Target, an interleukin family protein: MKGSRLAFGLLSVMFCLLWAPSTGFKTLHLGSCVITTNLEEIQSGFSKIRDTVQAKDENIDIRILRRTESLQDTKPSARCCLLRHLLRLYLDRVFKNYQTFDHNTLRNISSLANSFLTIKKGLRLCHARMTCRCGEEATEKYSQILSHFEKLDLQEAVVKALGELDILLRWMEETE
Starting binder, an 80-residue minibinder: SDSDDDEDFVFIFEFLRLSRNGASEEELLDYIKKMLVESPFSKEDLEDLAQFLGLYADDDDDEDSPLFRKAFDIIKKAAQ

The predicted pose of the binder on its target:
């Protein structure tokens, strides 16, 4: 049956793409900036270390990203700049400073870093084309996130931020 | 136990900590060479370290990139 209704058929195809890893890639609509990334690969790499990293987080009542759970409410024009700042936080402050790696953890953090560097390069192209401008909303949201990160001891902040990749990846998955 | 105090890859973070505390590039590279002699790193360990360092060595926006390039070269040669 070739889909009796366009809306039904389109919904069925979209659900299949979200469940089936046949493409593996997701297009991120960050305002005027559009990039494609292998989000499934990123999610897979995190899932292999999630339990280990989250078990090390002793301050479960404190959140770096969760206090700004309005990531989902971020206006399209602010998404690129906010994502660019978050990627820099993870690349520059989190992945480099996570201590006590085993082989599994180091390989999966390396995979995550590689994927984030690839996205960051895509966002640099948008920045060069003036489609990744930082306005007040993105600046304020990131300032709050950074404030929460910097109030913690570095090792506590790194462990917590790495475990909170759930929140960032859900935002990326749900961004349309 | 062998889980919480297993610092198999603490080496990278000591390297970065020393750099942030003002160690010179020469001192940091000597630290790597000394750790490679004193620690029983397997070839697999060295390849995993090199993969991580190499990702940052090519990042133009990372101020640690030149240092990571030099560390990568040392570790990669040791893995051969």
């Amino acid at each position: 049956m070739k889909g009796s209704r366009l809306a039904f058929g389109l919904l069925s195809v979209m659900f299949c793409l979200l469940w089936a890893p046949s493409t593996g890639f997701k297009t991120l609509h960050l305002g005027s900036c559009v990039i494609t990334t292998n989000l499934e690969e990123i999610q897979s790499g995190f899932s292999k270390i999630r339990d280990t990293v989250q078990a090390k987080d002793e301050n479960i009542d404190i959140r770096i990203l969760r206090r700004t759970e309005s990531l989902q409410d971020t206006k399209p024009s602010a998404r690129c700049c906010l994502l660019r700042h978050l990627l820099r936080l993870y690349l520059d402050r989190v992945f480099k400073n996570y201590q006590t790696f085993d082989h599994n953890t180091l390989r999966n953090i390396s995979s995550l870093a590689n994927s984030f560097l690839t996205i960051k390069k895509g966002l640099r192209l948008c920045h060069a084309r003036m489609t990744c401008r930082c306005g007040e909303e993105a600046t304020e949201k990131y300032s709050q996130i950074l404030s929460h990160f910097e109030k913690l001891d570095l090792q506590e902040a790194v462990v917590k931020a790495l475990g909170e990749l759930d929140i960032l990846l859900r935002w990326m998955e749900e961004t349309e | 136990s062998d889980s919480d105090d297993d610092e198999d890859f603490v080496f990278i973070f000591e390297f970065l900590r020393l750099s942030r505390n003002g160690a010179s590039e020469e001192e940091l590279l000597d630290y790597i060479k000394k750790m490679l002699v004193e620690s029983p790193f397997s070839k697999e360990d060295l390849e995993d370290l090199a993969q991580f360092l190499g990702l940052y060595a090519d990042d133009d926006d990372d101020e640690d990139s030149p240092l990571f390039r030099k560390a990568f070269d040392i570790i990669k040669k040791a893995a051969q």

The site on the target is two helices joined by a loop. Leu91, Phe95 and Leu106 offer apolar surface, the loop from Tyr98 to Asp102 adds aromatic rings, and Arg84, Lys96, Arg107, Lys120 and Arg124 make much of the rest positively charged. The starting binder meets it with Phe9, Phe13, Leu16 and Arg20 on helix 1, with helix 3 from Glu44 to Tyr56, and with an acidic loop around Asp59 to Asp62. Which of these side chains can change? Every structure here is a prediction, and every verdict on binding is computed from such structures, not measured.

What happens with Phe13→Tyr/Asp59→Ala? On helix 1, the binder's Phe13 packs against target Asn97, Tyr98 and Gln99; in the loop, its Asp59 forms a salt bridge with Lys120, though it also sits near the like-charged Asp92. The variant scores far below the starting design, which remains the running best. Its placement is too uncertain to read new contacts. Losing the negative charge facing Lys120 may contribute, but the two replacements can't be separated.

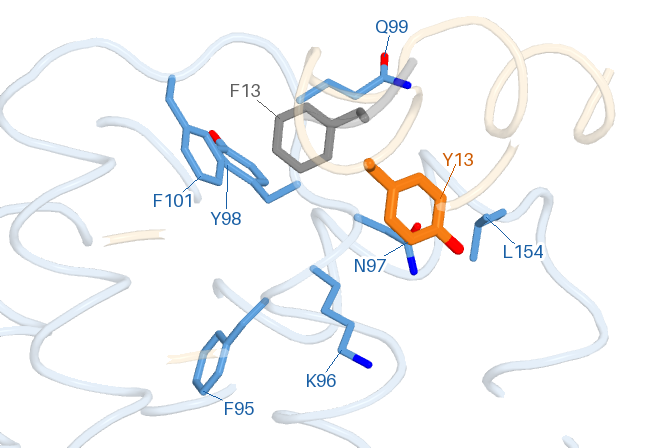
Phe13→Tyr laid onto the earlier design's pose, with the old side chain gray, the new one orange, and target residues Phe95, Lys96, Asn97, Tyr98, Gln99, Phe101 and Leu154 blue. Each close-up shows one of several predicted models, with close polar atoms joined by dashes; the text goes by what most predictions agree on, which may be fewer bonds.

Now try Phe9→Leu/Asp48→Glu. Binder Phe9, on helix 1, covers target Phe101, Asp102, His103 and Leu106, while Asp48 on helix 3 hydrogen-bonds to His103 and pairs with Arg107. Does a smaller apolar group plus a longer acid work? It is predicted to bind much more weakly, and is dropped. No reliable pose emerges, and since both replacements keep the general chemistry, the contacts don't explain the loss.

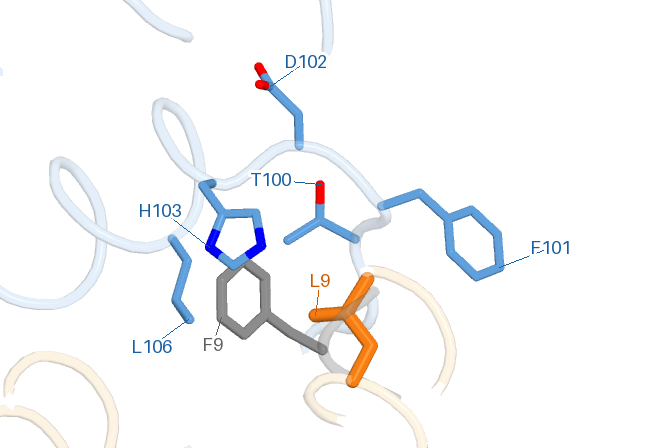
Phe9→Leu beside target Thr100, Phe101, Asp102, His103 and Leu106.

Could helix 3 take two tyrosines, Glu44→Tyr/Phe52→Tyr? In the binder, Glu44 makes a salt bridge with target Arg107, and Phe52 is buried against Phe95, Leu106 and Ser110. Predicted affinity is far lower, so the starting design stays. The contacts can't be read with confidence; a likely cost is the lost charge pairing, together with a polar hydroxyl brought to an apolar patch.

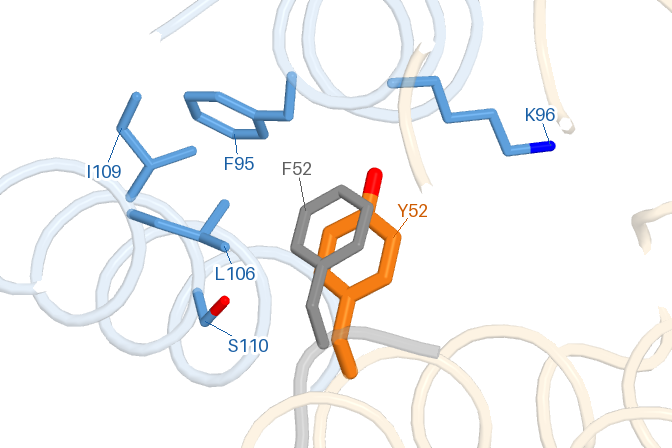
Phe52→Tyr near target Phe95, Lys96, Leu106, Ile109 and Ser110.

And if the same two positions become Glu44→Gln/Phe52→Trp? The old contacts are those just described, but now Gln keeps polarity without charge, and Trp stays aromatic but larger. This variant too scores far below the running best. Its pose is again unclear; perhaps the bigger ring fits poorly or the missing charge matters, and the pair doesn't say which.

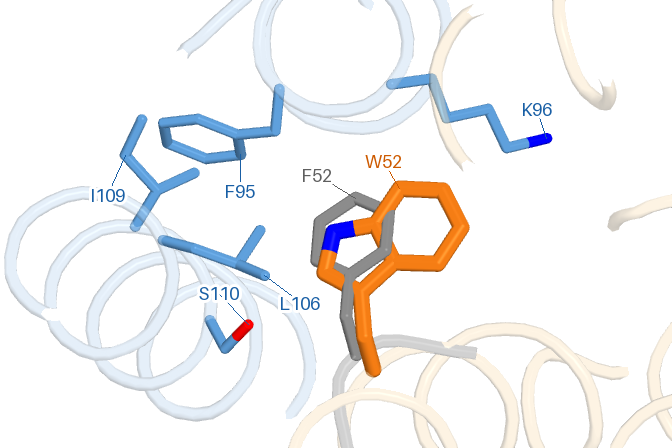
Phe52→Trp near target Phe95, Lys96, Leu106, Ile109 and Ser110.

Consider Phe13→His/Tyr56→Phe. Phe13 still lies on target Asn97, Tyr98 and Gln99. Tyr56, on binder helix 3, packs on Leu91 and Lys96 and hydrogen-bonds to the backbone of Leu91. What does the exchange do? The variant is predicted to bind far more weakly and is set aside, without a trustworthy pose. The more polar His may suit the aromatic loop less well, though Tyr56 changed as well.

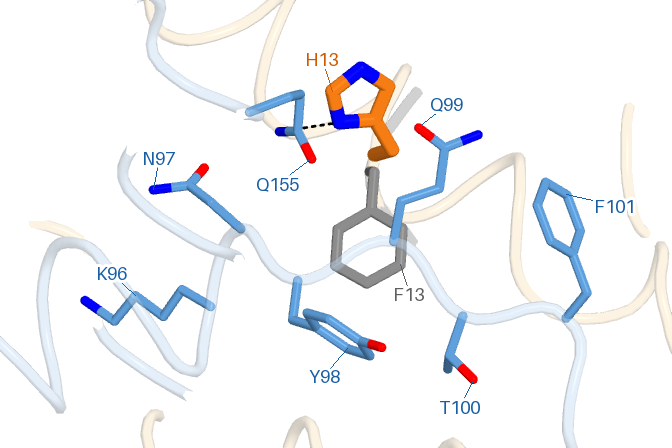
Phe13→His beside target Lys96, Asn97, Tyr98, Gln99, Thr100, Phe101 and Gln155.

What about two conservative changes, Leu55→Val/Asp61→Glu? Leu55, on binder helix 3, touches target Ser110 and Asn114; Asp61, in the loop, bridges to Lys120 and Arg124. Predicted affinity is much higher, and both replacements carry forward. Val55 now meets Ala113, Asn114 and Leu117, and Glu61 pairs with Arg84 and Lys120 while packing on Arg124. The longer acid probably reaches more of the positive surface, but the gain belongs to the pair.

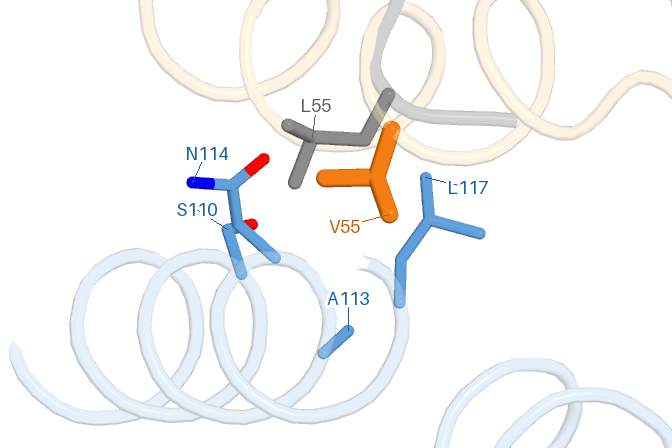
Leu55→Val beside target Ser110, Ala113, Asn114 and Leu117.

With that design as the running best, is an aromatic ring needed at 52? Phe52→Leu tests it alone. The binder's Phe52 now packs on target Lys96 and Leu106. The variant scores below the running best and isn't kept. Leu52 touches only Ser110, and Tyr56 loses its hydrogen bond to the backbone of Lys96. The smaller side chain likely covers too little of the apolar patch.

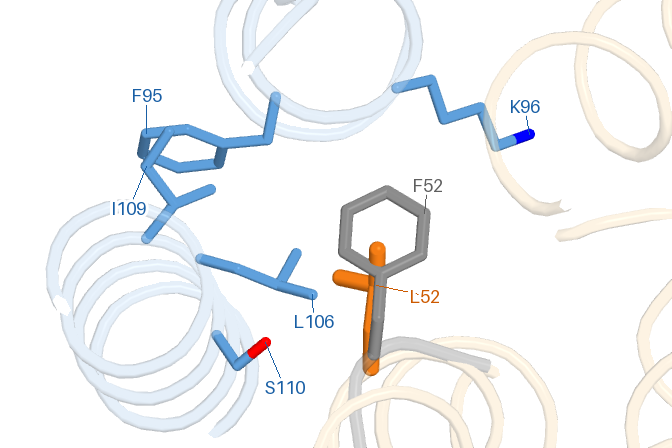
Phe52→Leu near target Phe95, Lys96, Leu106, Ile109 and Ser110.

Suppose the loop's charge is reversed, with Gln51→Ser/Glu61→Lys. Gln51, on binder helix 3, packs on target Ser110, and Glu61 holds its salt bridges with Arg84 and Lys120. The result is predicted to bind far more weakly, so Glu61 stays. The pose is too uncertain to list contacts, but a positive Lys facing Arg84, Lys120 and Arg124 would be expected to repel them.

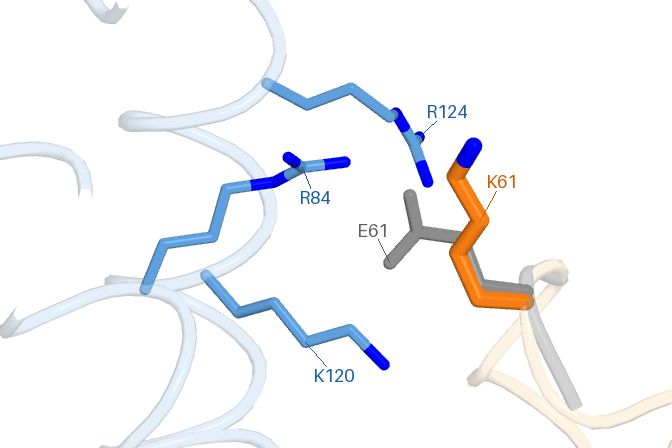
Glu61→Lys beside target Arg84, Lys120 and Arg124.

How does Asp45→His/Tyr56→Phe fare? Both sit on binder helix 3: Asp45 hydrogen-bonds to target His103, and Tyr56 packs on Leu91 and Lys96 while hydrogen-bonding to the backbone of both. This variant scores above the running best and replaces it. His45 keeps the hydrogen bond to His103, and Phe56 gives up its own but adds contact with Phe95. Extra apolar contact may outweigh the lost hydrogen bonds, though the two changes came together.

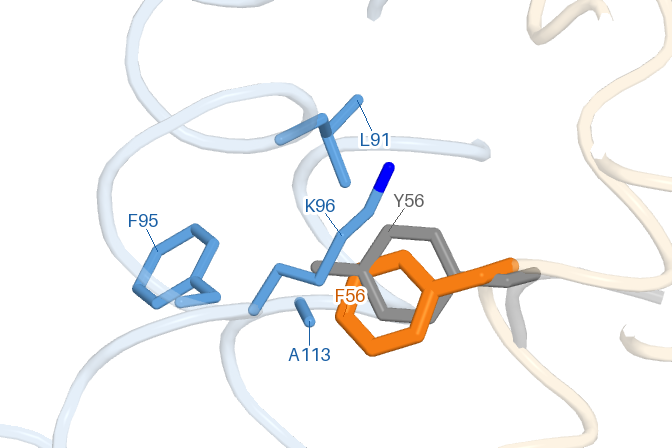
Tyr56→Phe beside target Leu91, Phe95, Lys96 and Ala113.

Would lysines serve in Arg20→Lys/Glu61→Lys? Arg20, on binder helix 1, hydrogen-bonds to target Asn97 and packs on Leu154; Glu61 now pairs with Arg84, Arg88 and Lys120. Predicted affinity is far lower, and neither is kept. Lys20 has only faint contact with Asn97 and Leu154, and Lys61 rests on Arg124 with no salt bridge. Like charges in the loop are again a plausible cause.

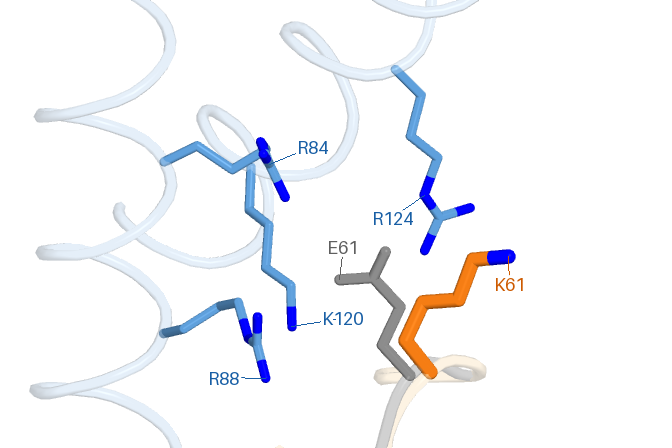
Glu61→Lys beside target Arg84, Arg88, Lys120 and Arg124.

Next comes Val55→Arg/Phe68→Ala. On binder helix 3, Val55 nestles against target Ala113, Asn114 and Leu117; on helix 4, Phe68 packs on Lys96. Can a long charged side chain replace a small apolar one while a ring disappears? The variant is predicted to bind much more weakly, with no dependable pose, and is discarded. Arg's size and charge probably suit that small apolar pocket badly, but the lost ring may count too.

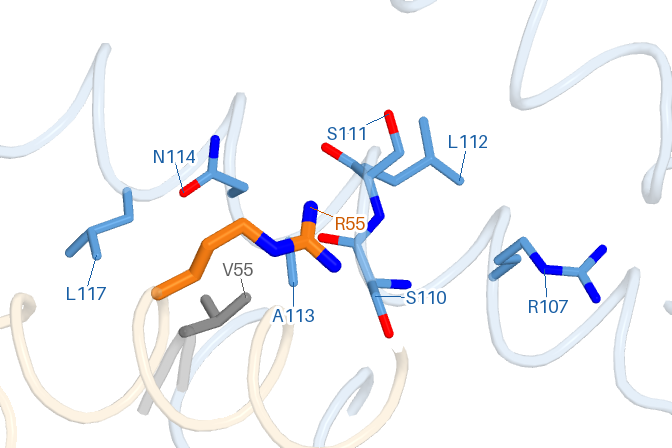
Val55→Arg laid onto the earlier design's pose, near target Arg107, Ser110, Ser111, Leu112, Ala113, Asn114 and Leu117.

What if helix 1 turns polar, with Phe9→Asp/Phe13→His? Phe9 spans target residues Thr100 to His103 plus Leu106, and Phe13 packs on Tyr98, Gln99 and Thr100. The variant scores below the running best, which stands. Asp9 keeps only Phe101; His13 keeps Gln99 and hydrogen-bonds to the backbone of Thr100. That new bond evidently doesn't make up for the apolar contact lost across the pair.

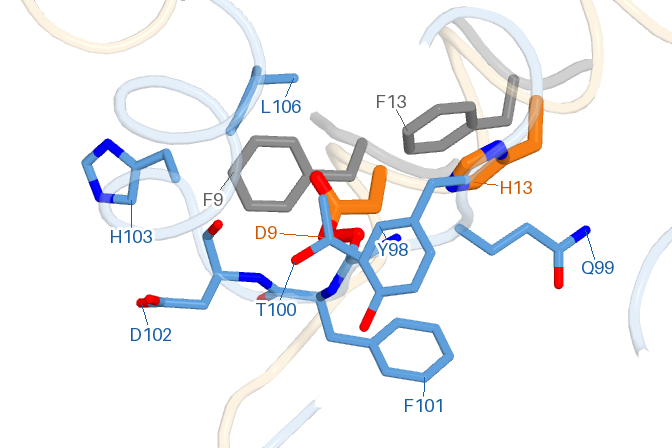
Phe9→Asp and Phe13→His beside target Tyr98, Gln99, Thr100, Phe101, Asp102, His103 and Leu106.

Glu44→Val/Phe56→Trp removes a charge and enlarges a ring on binder helix 3. Glu44 pairs with target Arg107; Phe56 packs on Leu91, Phe95 and Lys96. Does the balance shift? Hardly: predicted affinity is about level, and the running best is retained. Val44 has no steady contact, while Trp56 packs on Phe95, Lys96 and Ala113 and hydrogen-bonds to the backbone of Leu91. The Trp contacts may offset the lost salt bridge.

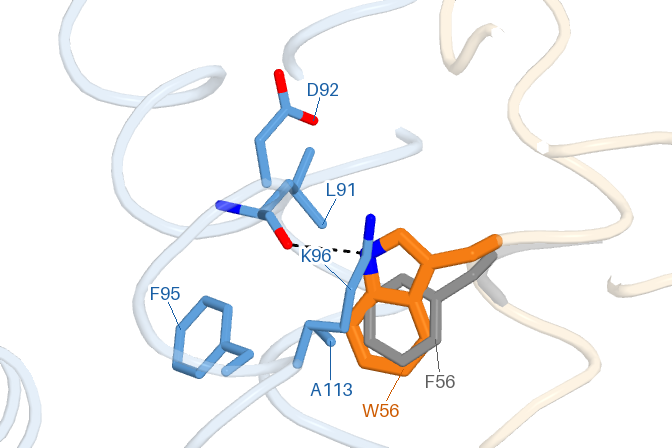
Phe56→Trp beside target Leu91, Asp92, Phe95, Lys96 and Ala113.

What does Asp60→Tyr do by itself? This binder loop residue makes a salt bridge with target Arg124. The variant is predicted to bind more weakly and goes no further. Tyr60 only grazes Arg124, and though Glu61 now packs there, the lost negative charge is the likely reason.

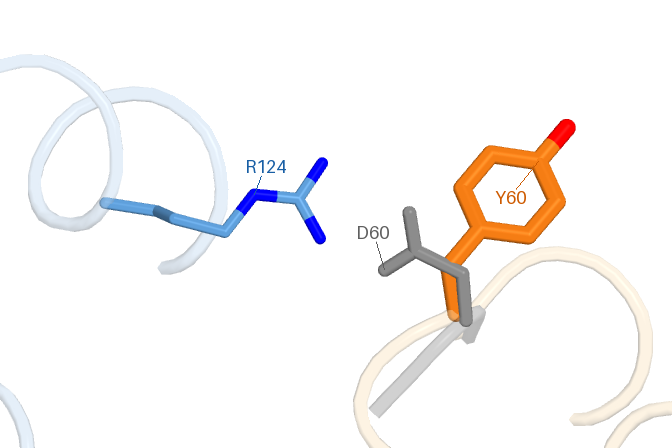
Asp60→Tyr beside target Arg124.

Phe9→Leu returns, this time alone and in the newer background. Phe9 still covers target Thr100, Phe101, Asp102, His103 and Leu106. Is the smaller side chain enough? The variant scores above the running best and takes its place. Leu9 gives up only Leu106, while the binder's Asp8 gains a hydrogen bond to His103 and Asp48 packs there. Leu is still apolar, and its smaller size may let these neighbors settle closer.

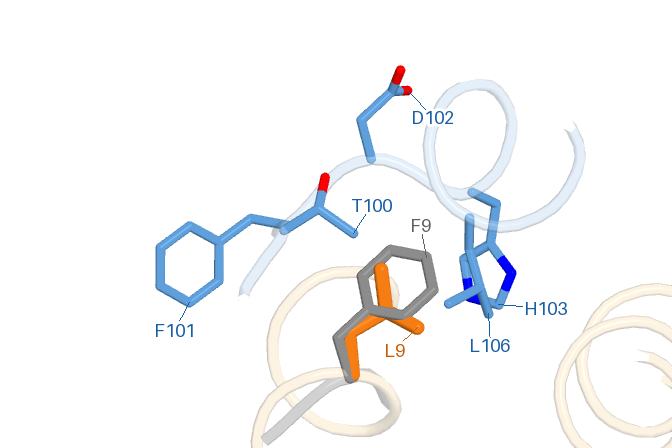
Phe9→Leu beside target Thr100, Phe101, Asp102, His103 and Leu106.

Could Leu9→Asn/His45→Asp do as well? Leu9 packs on target Thr100 through His103, and His45 packs on His103. Predicted affinity is much lower, so Leu9 and His45 remain. Asn9 keeps only Thr100 and Phe101; Asp45 still packs on His103, but Val10 loses Phe101. A polar group in an apolar contact is the likelier problem, though the pair leaves doubt.

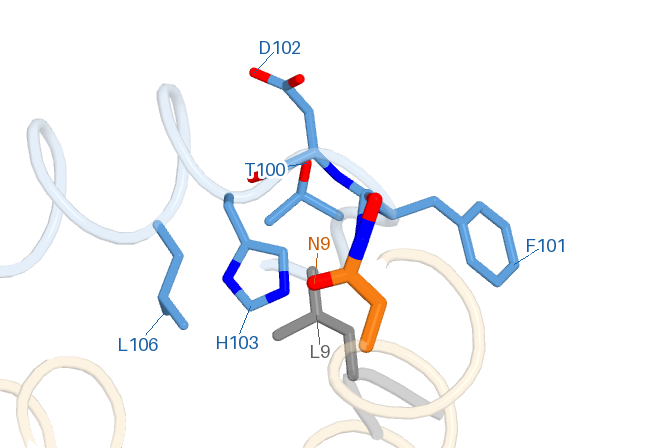
Leu9→Asn beside target Thr100, Phe101, Asp102, His103 and Leu106.

Leu16→Ile/Ile75→Leu swaps like for like. Leu16, on binder helix 1, packs on target Lys96; Ile75, on helix 4, has no steady contact. Does shape alone matter here? The variant scores about even with the running best and isn't adopted. Ile16 still packs on Lys96 and Leu75 touches nothing steadily, as might be expected when size and polarity barely change.

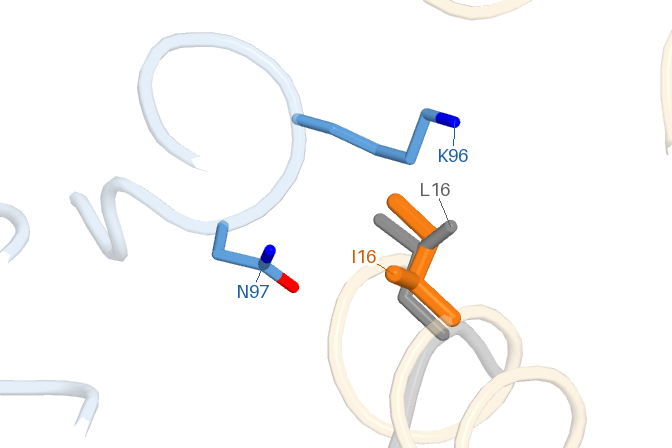
Leu16→Ile beside target Lys96 and Asn97.

The overall best is therefore the design with Leu9, His45, Val55, Phe56 and Glu61, predicted to bind far more tightly than the starting one: SDSDDDEDLVFIFEFLRLSRNGASEEELLDYIKKMLVESPFSKEHLEDLAQFLGVFADDDEDEDSPLFRKAFDIIKKAAQ

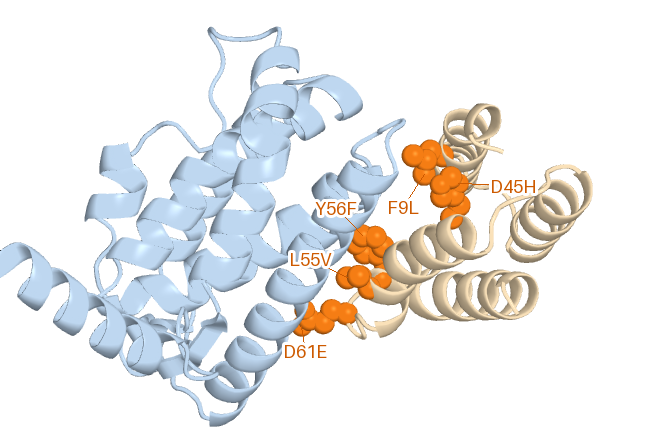
The whole final complex, target pale blue and binder pale orange, with the side chains that differ from the start as orange spheres.

What do the predictions favor against this target? At binder position 52, keep Phe over the patch around Phe95 and Leu106: Leu alone is worse, and Tyr and Trp fall in losing pairs. Position 9 wants an apolar side chain, with Leu ahead of Phe in the later background; Asp and Asn appear only in losing pairs. Phe13 is best left against the aromatic loop, since Tyr and His never appear in an improved variant. Position 55 seems to suit a small apolar Val, and position 56 an aromatic residue, Phe or perhaps Trp. Around Lys120 and Arg124, keep the loop acidic: Asp60 matters on its own, and Lys at 61 sits in two heavily losing pairs. His45 is favored beside His103, though never tested alone. The Glu44 salt bridge looks less essential, and Leu16 can probably become Ile. Above all, avoid positive charge facing the target's basic cluster and polar groups on its apolar patches.